Student: What surface does this antibody Fv cover on its target, the molybdopterin synthase sulfur carrier subunit?

The target sequence is: MTNSSSITVLYFAQVAELVGTRQENWPLSAELSVADWVESLVARYPQLAPLQRRLKIAVNQEYAHKQTLIRVGDEVAVFEPVTGG

The starting design is: VH: EVQLVQSGAEVKKPGASVKVSCKASGYNITDYWTHWVRQAPGQGLEWIGGILIKRGRIKYRQKFQGRVTMTADTSTSTVYMELSSLRSEDTAVYYCARLDRTYIGRYIIIVFAVWGQGTLVTVSS VL: DVQVTQSPSSLSASVGDRVTITCRSSQSILGYDGNNYASWYLHKPGKAPQLLIYLASNRYSGVPDRFSGSGSGTDFTLTISSLQPEDFATYYCMQQLIDEHTFGQGTKVEIK

Predicted complex (target, then binder):
């Protein structure tokens, strides 16, 4: 496997505790939306399901929305939303 | 200490190019976006674009596509912004800024908290 | 492209006045997580911009309590509850959800 065939996923706070790691390489052969990727994330880690609609996603250190594309070689951070928003 | 120190003021003629440097200390420039923002006299702040070296990502505001190039030299911890085909309306103070992922309490936020001191570029005939 | 428009373009106020600046985004910047991806910056001539408010309503570290932000979706407000002499500046809102980072045109606050 080459670095060009994966993304780097970073998990923070409660998300890291539920997943059991702070970082992993995630195989990715083609780009897909954040929305589709989050479905794959929850399928892999079902314990994230209660948080699914509230997960905050950043792609390459920038805030992302549902339609943002995740591309091979990207960094994807998954964390909790700020309260009060 | 995280710092961004920019190159000195430049005076250019219309049609020339300018290359502004932004030297970082206290961190690895490959790990963070460096963005560029300018302010022309009597105008507001205007985002130009940014570069994330580690991921090979570059973004330019559409109006600068074709005239701006952002590069880096990791051996000197320096990011560059080059603007070509200069016009009088490109006269501005140009800032570099690091986009941070920062903890506030138990939350992570993404902000421009660290800025260079600015570089005045004057384009005059 | 997202347009960000501030109002007013400039204002004059006295020390101690309450100042309100509004910001409108041409598209909603409310994320699915319930956060609004607007921020406010202060900029003085000869100085770098300074972050005041992130995610619409949260004060950044070291920012005085007189600054507050509010709003949701497309409409956002920065309030300075009691203007101080050091608050002479131009204030910018910025969106950072949709594709690019977009600043408003700025609001110049002059003390008279």
């Amino acid at each position: 496997m080459t670095n060009s065939s994966s993304i780097t996923v970073l998990y923070f706070a409660q998300v890291a505790e539920l997943v059991g790691t702070r970082q992993e390489n995630w195989p990715l052969s083609a780009e897909l939306s954040v929305a589709d990727w989050v479905e794959s994330l929850v399928a892999r880690y079902p314990q994230l399901a209660p948080l699914q609609r509230r997960l905050k996603i950043a792609v390459n250190q920038e805030y992302a929305h549902k339609q943002t594309l995740i591309r091979v070689g990207d960094e994807v951070a998954v964390f909790e939303p700020v309260t009060g928003g | 200490e995280v710092q961004l120190v920019q190159s000195g003021a430049e005076v250019k003629k219309p049609g020339a190019s300018v290359k502004v440097s932004c030297k970082a200390s206290g961190y690895n420039i490959t790990d963070y976006w460096t963005h560029w923002v300018r302010q022309a006299p009597g105008q507001g702040l205007e985002w130009i674009g940014g570069i994330l070296i580690k991921r090979g990502r570059i973004k330019y505001r559409q109006k600068f596509q074709g005239r701006v190039t952002m590069t880096a030299d990791t051996s000197t911890s320096t990011v560059y912004m080059e603007l070509s085909s200069l016009r009088s309306e490109d006269t501005a103070v140009y800032y570099c800024a690091r986009l941070d992922r920062t903890y506030i309490g138990r939350y992570i936020i993404i902000v421009f908290a660290v800025w260079g001191q600015g570089t005045l570029v004057t384009v005059s005939s | 492209d997202v347009q960000v428009t501030q109002s007013p373009s400039s204002l004059s106020a006295s020390v101690g006045d309450r100042v309100t600046i509004t910001c409108r985004s041409s598209q909603s910047i409310l994320g699915y997580d319930g956060n609004n991806y607007a921020s406010w910056y202060l900029h003085k001539p000869g100085k770098a911009p300074q972050l005041l408010i992130y995610l619409a309503s949260n004060r950044y570290s070291g920012v005085p309590d007189r600054f507050s932000g509010s709003g949701s979706g497309t409409d956002f407000t920065l309030t300075i509850s009691s203007l101080q002499p050091e608050d002479f500046a131009t204030y910018y809102c910025m969106q950072q959800l949709i594709d690019e980072h977009t600043f408003g045109q700025g609001t110049k606050v002059e003390i008279k």

Tutor: It covers the target loop from N60 to K66, an acidic patch at D74 and E75, the strand residues F12 and F79, and the loop around P81. Numbering is sequential along each chain, and binder residues carry VH or VL. Nothing here is measured: the structures and all changes in binding are computed predictions. Each variant is compared with the parent, the best design so far.

Student: What does VH R57H do in CDR-H2?

Tutor: It is predicted to bind worse. Arginine forms a salt bridge with target D74, despite the like charge of R71 nearby. Histidine cannot be placed reliably, but being shorter and mostly neutral, it probably gives up that pairing.

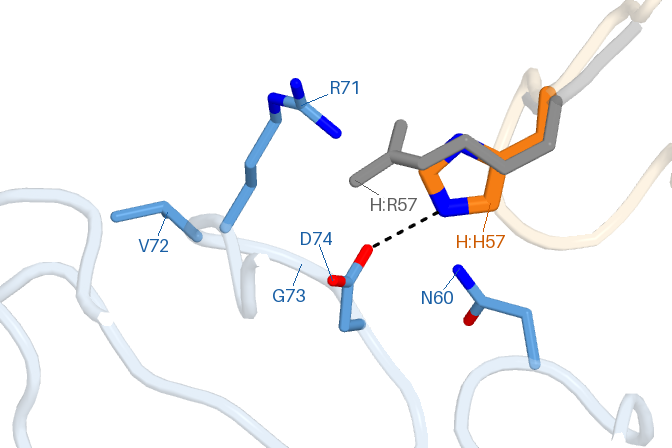
VH R57H near target R71 and D74, with the old side chain gray, the new one orange and target residues blue. Only one of the repeated predictions is pictured each time, with dashes for its possible hydrogen bonds; the description keeps to bonds found in a majority of the models.

Student: And VH R101F, in CDR-H3?

Tutor: This variant is predicted to bind better and becomes the parent. A salt bridge to target E75 gives way to packing against Q61, while VL D33 gains a salt bridge to target K56. A flat ring may suit this spot better than a flexible charge, especially as VH R55 already pairs with E75.

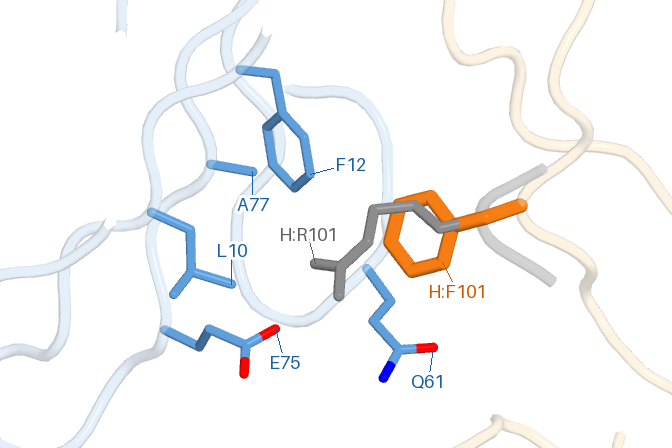
VH R101F beside target Q61 and E75.

Student: How does VH L52D fare in CDR-H2?

Tutor: Predicted binding is far worse. Leucine rests against target N60, whereas the aspartate's position is uncertain. The likely cost is replacing nonpolar packing with a negative charge near an already acidic surface.

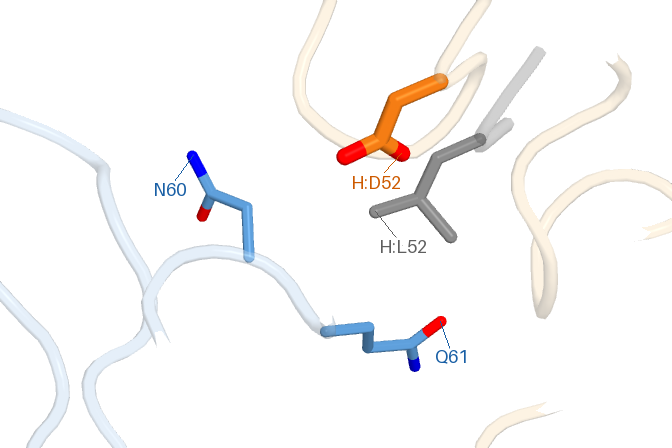
VH L52D with target N60 and Q61.

Student: What about VH R106G in CDR-H3?

Tutor: It is predicted to bind better, so it is carried forward. The salt bridge to target E80 goes, and glycine only grazes E80, P81 and V82. Elsewhere, VH K54 pairs with target E75 and VH Y103 meets target A13. Glycine's flexibility may let the loop, and with it the binder, settle more comfortably.

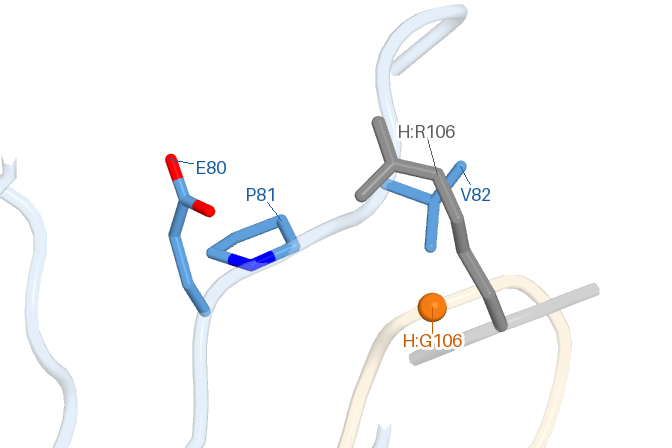
VH R106G alongside target E80, P81 and V82.

Student: What happens with VH R57P?

Tutor: The model predicts worse binding. In the parent, arginine pairs with target D74 and hydrogen-bonds to the V72 backbone. Proline makes no lasting contact, and the bridge from VH K54 to target E75 disappears too. Together with histidine, this suggests the site favors a long, positive side chain.

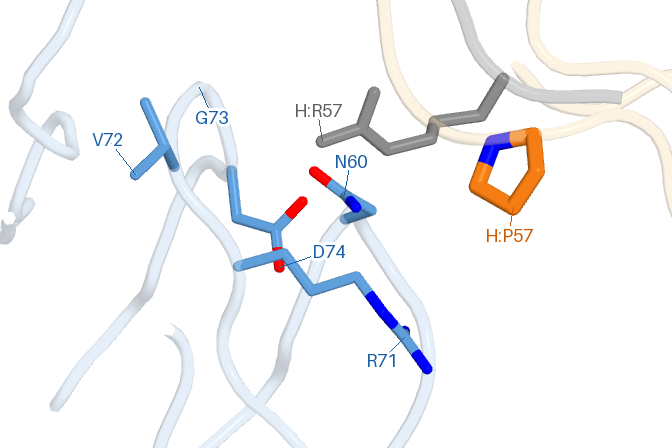
VH R57P near target V72 and D74.

Student: In CDR-L3, what is the effect of VL Q96I?

Tutor: Worse binding is predicted. Either side chain lies against target Y63. VL Y32 gains contacts with target V38 and A64, and VL L97 with Y63, while VH Y103 leaves target A13. These shifts do not readily explain the result.

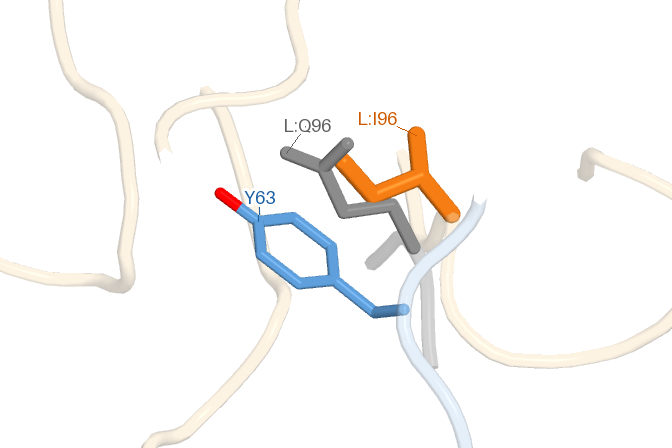
VL Q96I next to target Y63.

Student: And VH L99W in CDR-H3?

Tutor: It is expected to bind worse. Leucine only skims target Q61 and E62, and tryptophan adds a hydrogen bond to the Q61 backbone. However, VL H101 loses its hydrogen bond to target E62, and VL D33 its bridge to target K56. The bulky ring may gain one bond by disturbing others.

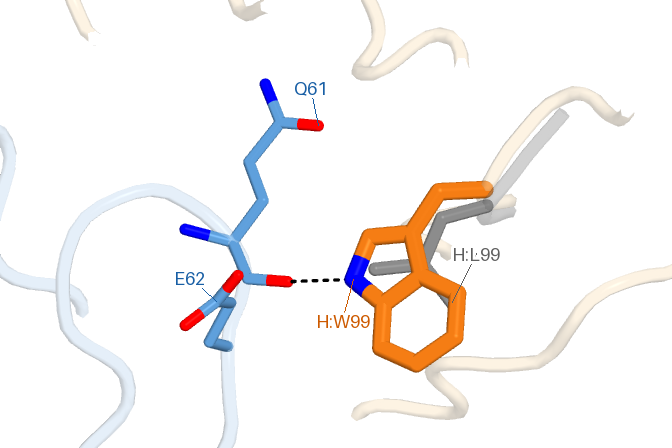
VH L99W beside target Q61 and E62.

Student: How about VH I108Y, in the same loop?

Tutor: Predicted binding is about the same, so the parent stays. Tyrosine keeps isoleucine's packing on target F12 and F79 and its backbone hydrogen bond to Y63, and also reaches A58 and A77. Perhaps offsetting that, VL Y32 loses target K66 and VL D33 loses its bridge to target K56.

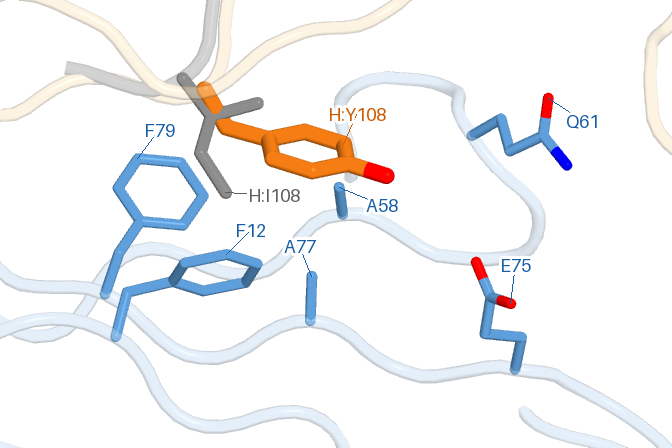
VH I108Y among target F12, A58, A77 and F79.

Student: What does nearby VH I110W do?

Tutor: That variant is predicted to bind far worse. Isoleucine lies along target Q61, E62 and Y63, with a backbone hydrogen bond to Y63. Tryptophan has no dependable modelled position, but it is plausibly too large for such a close fit.

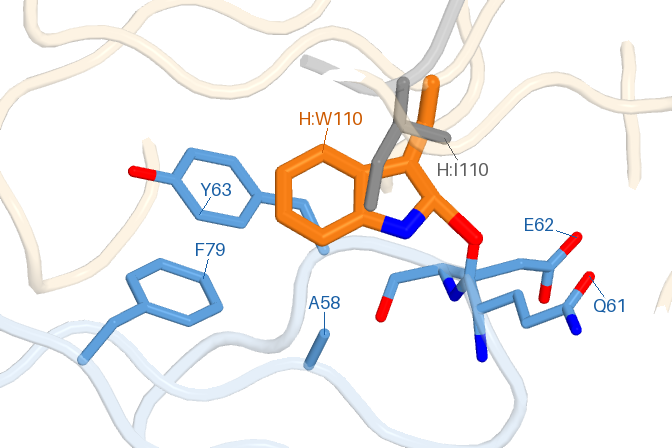
VH I110W with target Q61, E62 and Y63.

Student: What comes of VL Y37A in CDR-L1?

Tutor: It is predicted to bind better and joins the parent. Alanine still touches target Y63, as tyrosine does. VH F101 gains target A58, VL Y32 gains target V38, and VH Y103 moves from target A13 to F79. Meanwhile, VH I108 loses target F12 and VL D33 its bridge to target K56. Removing the ring may let the surrounding loops pack more favorably.

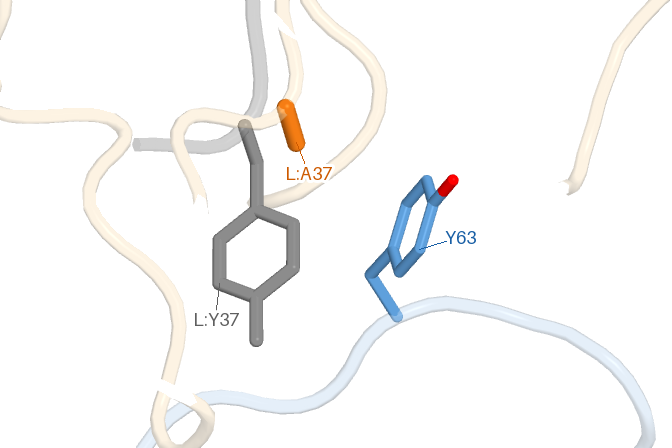
VL Y37A beside target Y63.

Student: Back in CDR-H2, how does VH L52H compare?

Tutor: The prediction is worse binding. Leucine's packing on target N60 dwindles to a faint touch on N60 and Q61, and VH K54 loses its bridge to target E75. As with aspartate, a polar replacement seems to fit less well than leucine.

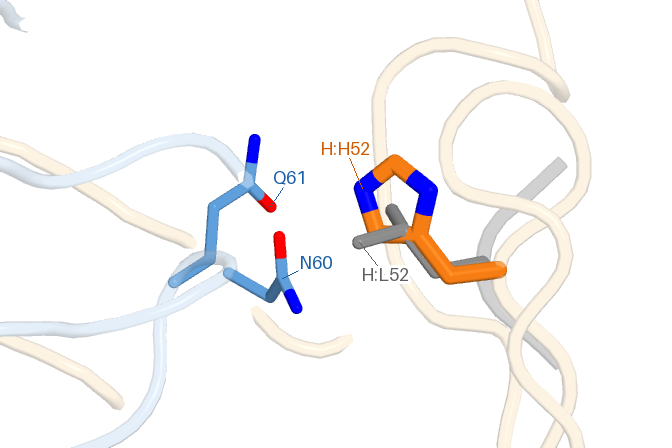
VH L52H near target N60 and Q61.

Student: And VL Y32F in CDR-L1?

Tutor: Predicted binding is essentially unchanged, and tyrosine stays. Both rings nestle among target V34, V38, I57, H65 and K66, and both residues form a backbone-to-backbone hydrogen bond with A64. The hydroxyl appears dispensable.

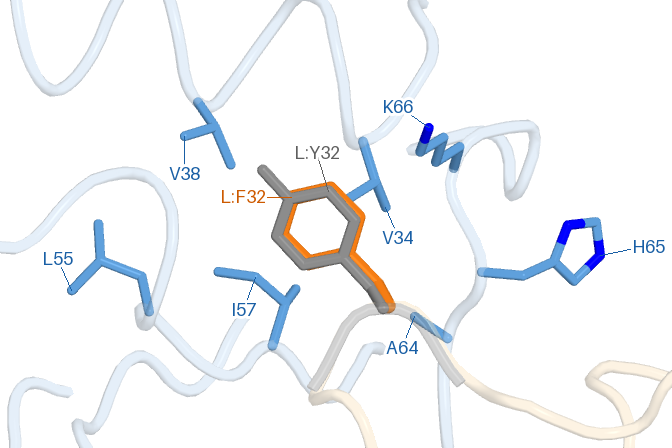
VL Y32F among target V34, V38, I57, H65 and K66.

Student: What about its neighbor, VL D33G?

Tutor: Better binding is predicted, and the mutation is kept. In this parent, aspartate touches target K56 without a salt bridge, whereas glycine hydrogen-bonds to it through the backbone. VH Y103, Y107 and I108 gain packing on target A13, P81 and F12, respectively. VH R57 is no longer close to the positive target R71, though VH F101 loses target A58. Shedding an unpaired charge and freeing the backbone may both help.

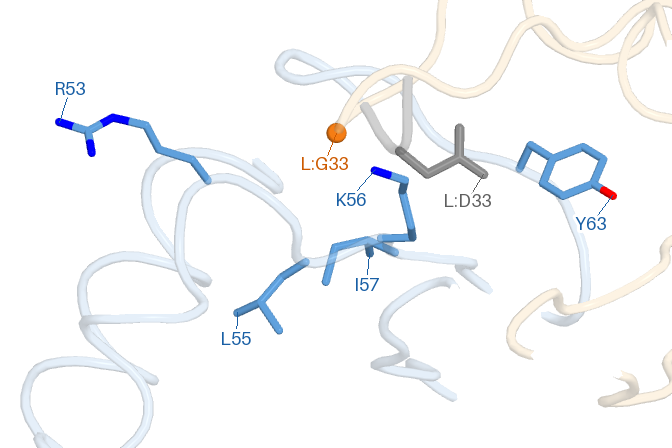
VL D33G near target L55, K56 and I57.

Student: Does VH I108L change anything?

Tutor: It is predicted to bind about as well, so isoleucine remains. Leucine keeps target F79 and the backbone bond to Y63 but no longer meets F12, and VH Y107 loses target P81. Taken with tyrosine, this suggests the position tolerates several largely hydrophobic shapes.

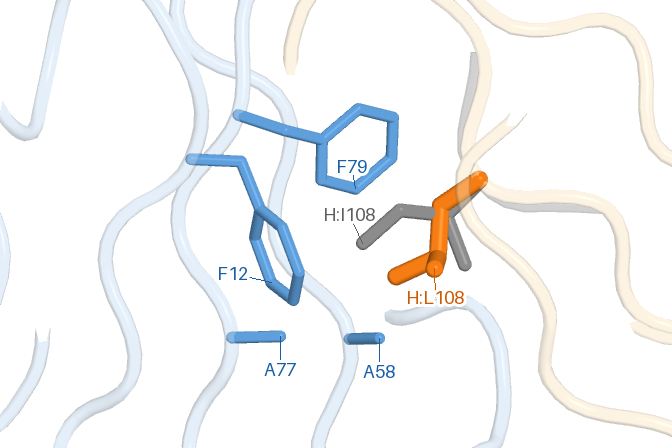
VH I108L with target F12 and F79.

Student: How does VL L97V fare in CDR-L3?

Tutor: Computed binding stays about level, and the parent stands. Leucine spans target Y63, A64 and H65, while valine reaches only H65. VL N35 picks up target Y63 and VH I110 loses target Q61, with little apparent net effect.

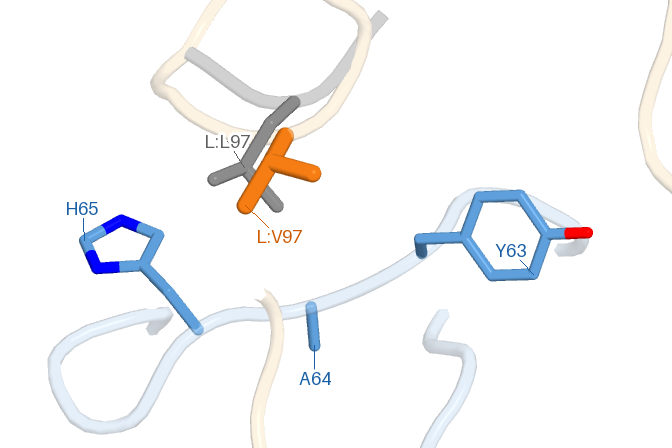
VL L97V beside target Y63, A64 and H65.

Student: And VL L97G?

Tutor: It too is predicted to bind much like the parent, and is not adopted. Glycine merely brushes target H65. Possibly in compensation, VL Q96 gains hydrogen bonds with target Y63 and H65, and VL I98 meets target Q67. Leucine's packing here seems replaceable.

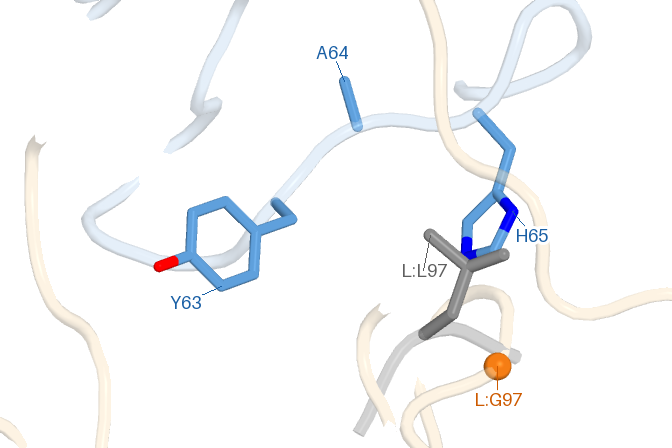
VL L97G near target Y63, A64 and H65.

Student: Which design ranks best overall?

Tutor: The one combining VH R101F, VH R106G, VL Y37A and VL D33G. It is predicted to bind far better than the start, with a confidently modelled interface.

Its sequence is: VH: EVQLVQSGAEVKKPGASVKVSCKASGYNITDYWTHWVRQAPGQGLEWIGGILIKRGRIKYRQKFQGRVTMTADTSTSTVYMELSSLRSEDTAVYYCARLDFTYIGGYIIIVFAVWGQGTLVTVSS VL: DVQVTQSPSSLSASVGDRVTITCRSSQSILGYGGNNAASWYLHKPGKAPQLLIYLASNRYSGVPDRFSGSGSGTDFTLTISSLQPEDFATYYCMQQLIDEHTFGQGTKVEIK

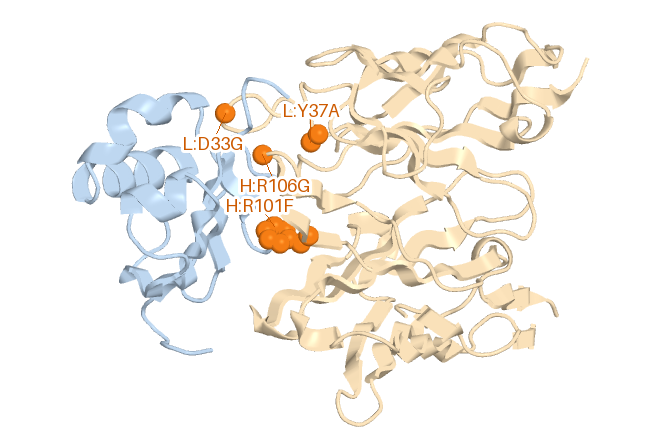
The final complex, with the target pale blue, the binder pale orange and side chains that differ from the start as orange spheres.

Student: So what does this target want from a binder?

Tutor: The predictions favor aliphatic side chains at VH 52 and VH 110 against the target's N60 to Y63 stretch, and arginine at VH 57 facing target D74. They prefer phenylalanine to arginine at VH 101, and glutamine to isoleucine at VL 96. A ring at VL 32 and a hydrophobic residue at VH 108 supply packing with some latitude, while VL 97 is permissive.

They also favor small residues at VH 106, VL 33 and VL 37, even at the price of a salt bridge. They argue against polar replacements at VH 52, histidine or proline at VH 57, and tryptophan at VH 99 or VH 110.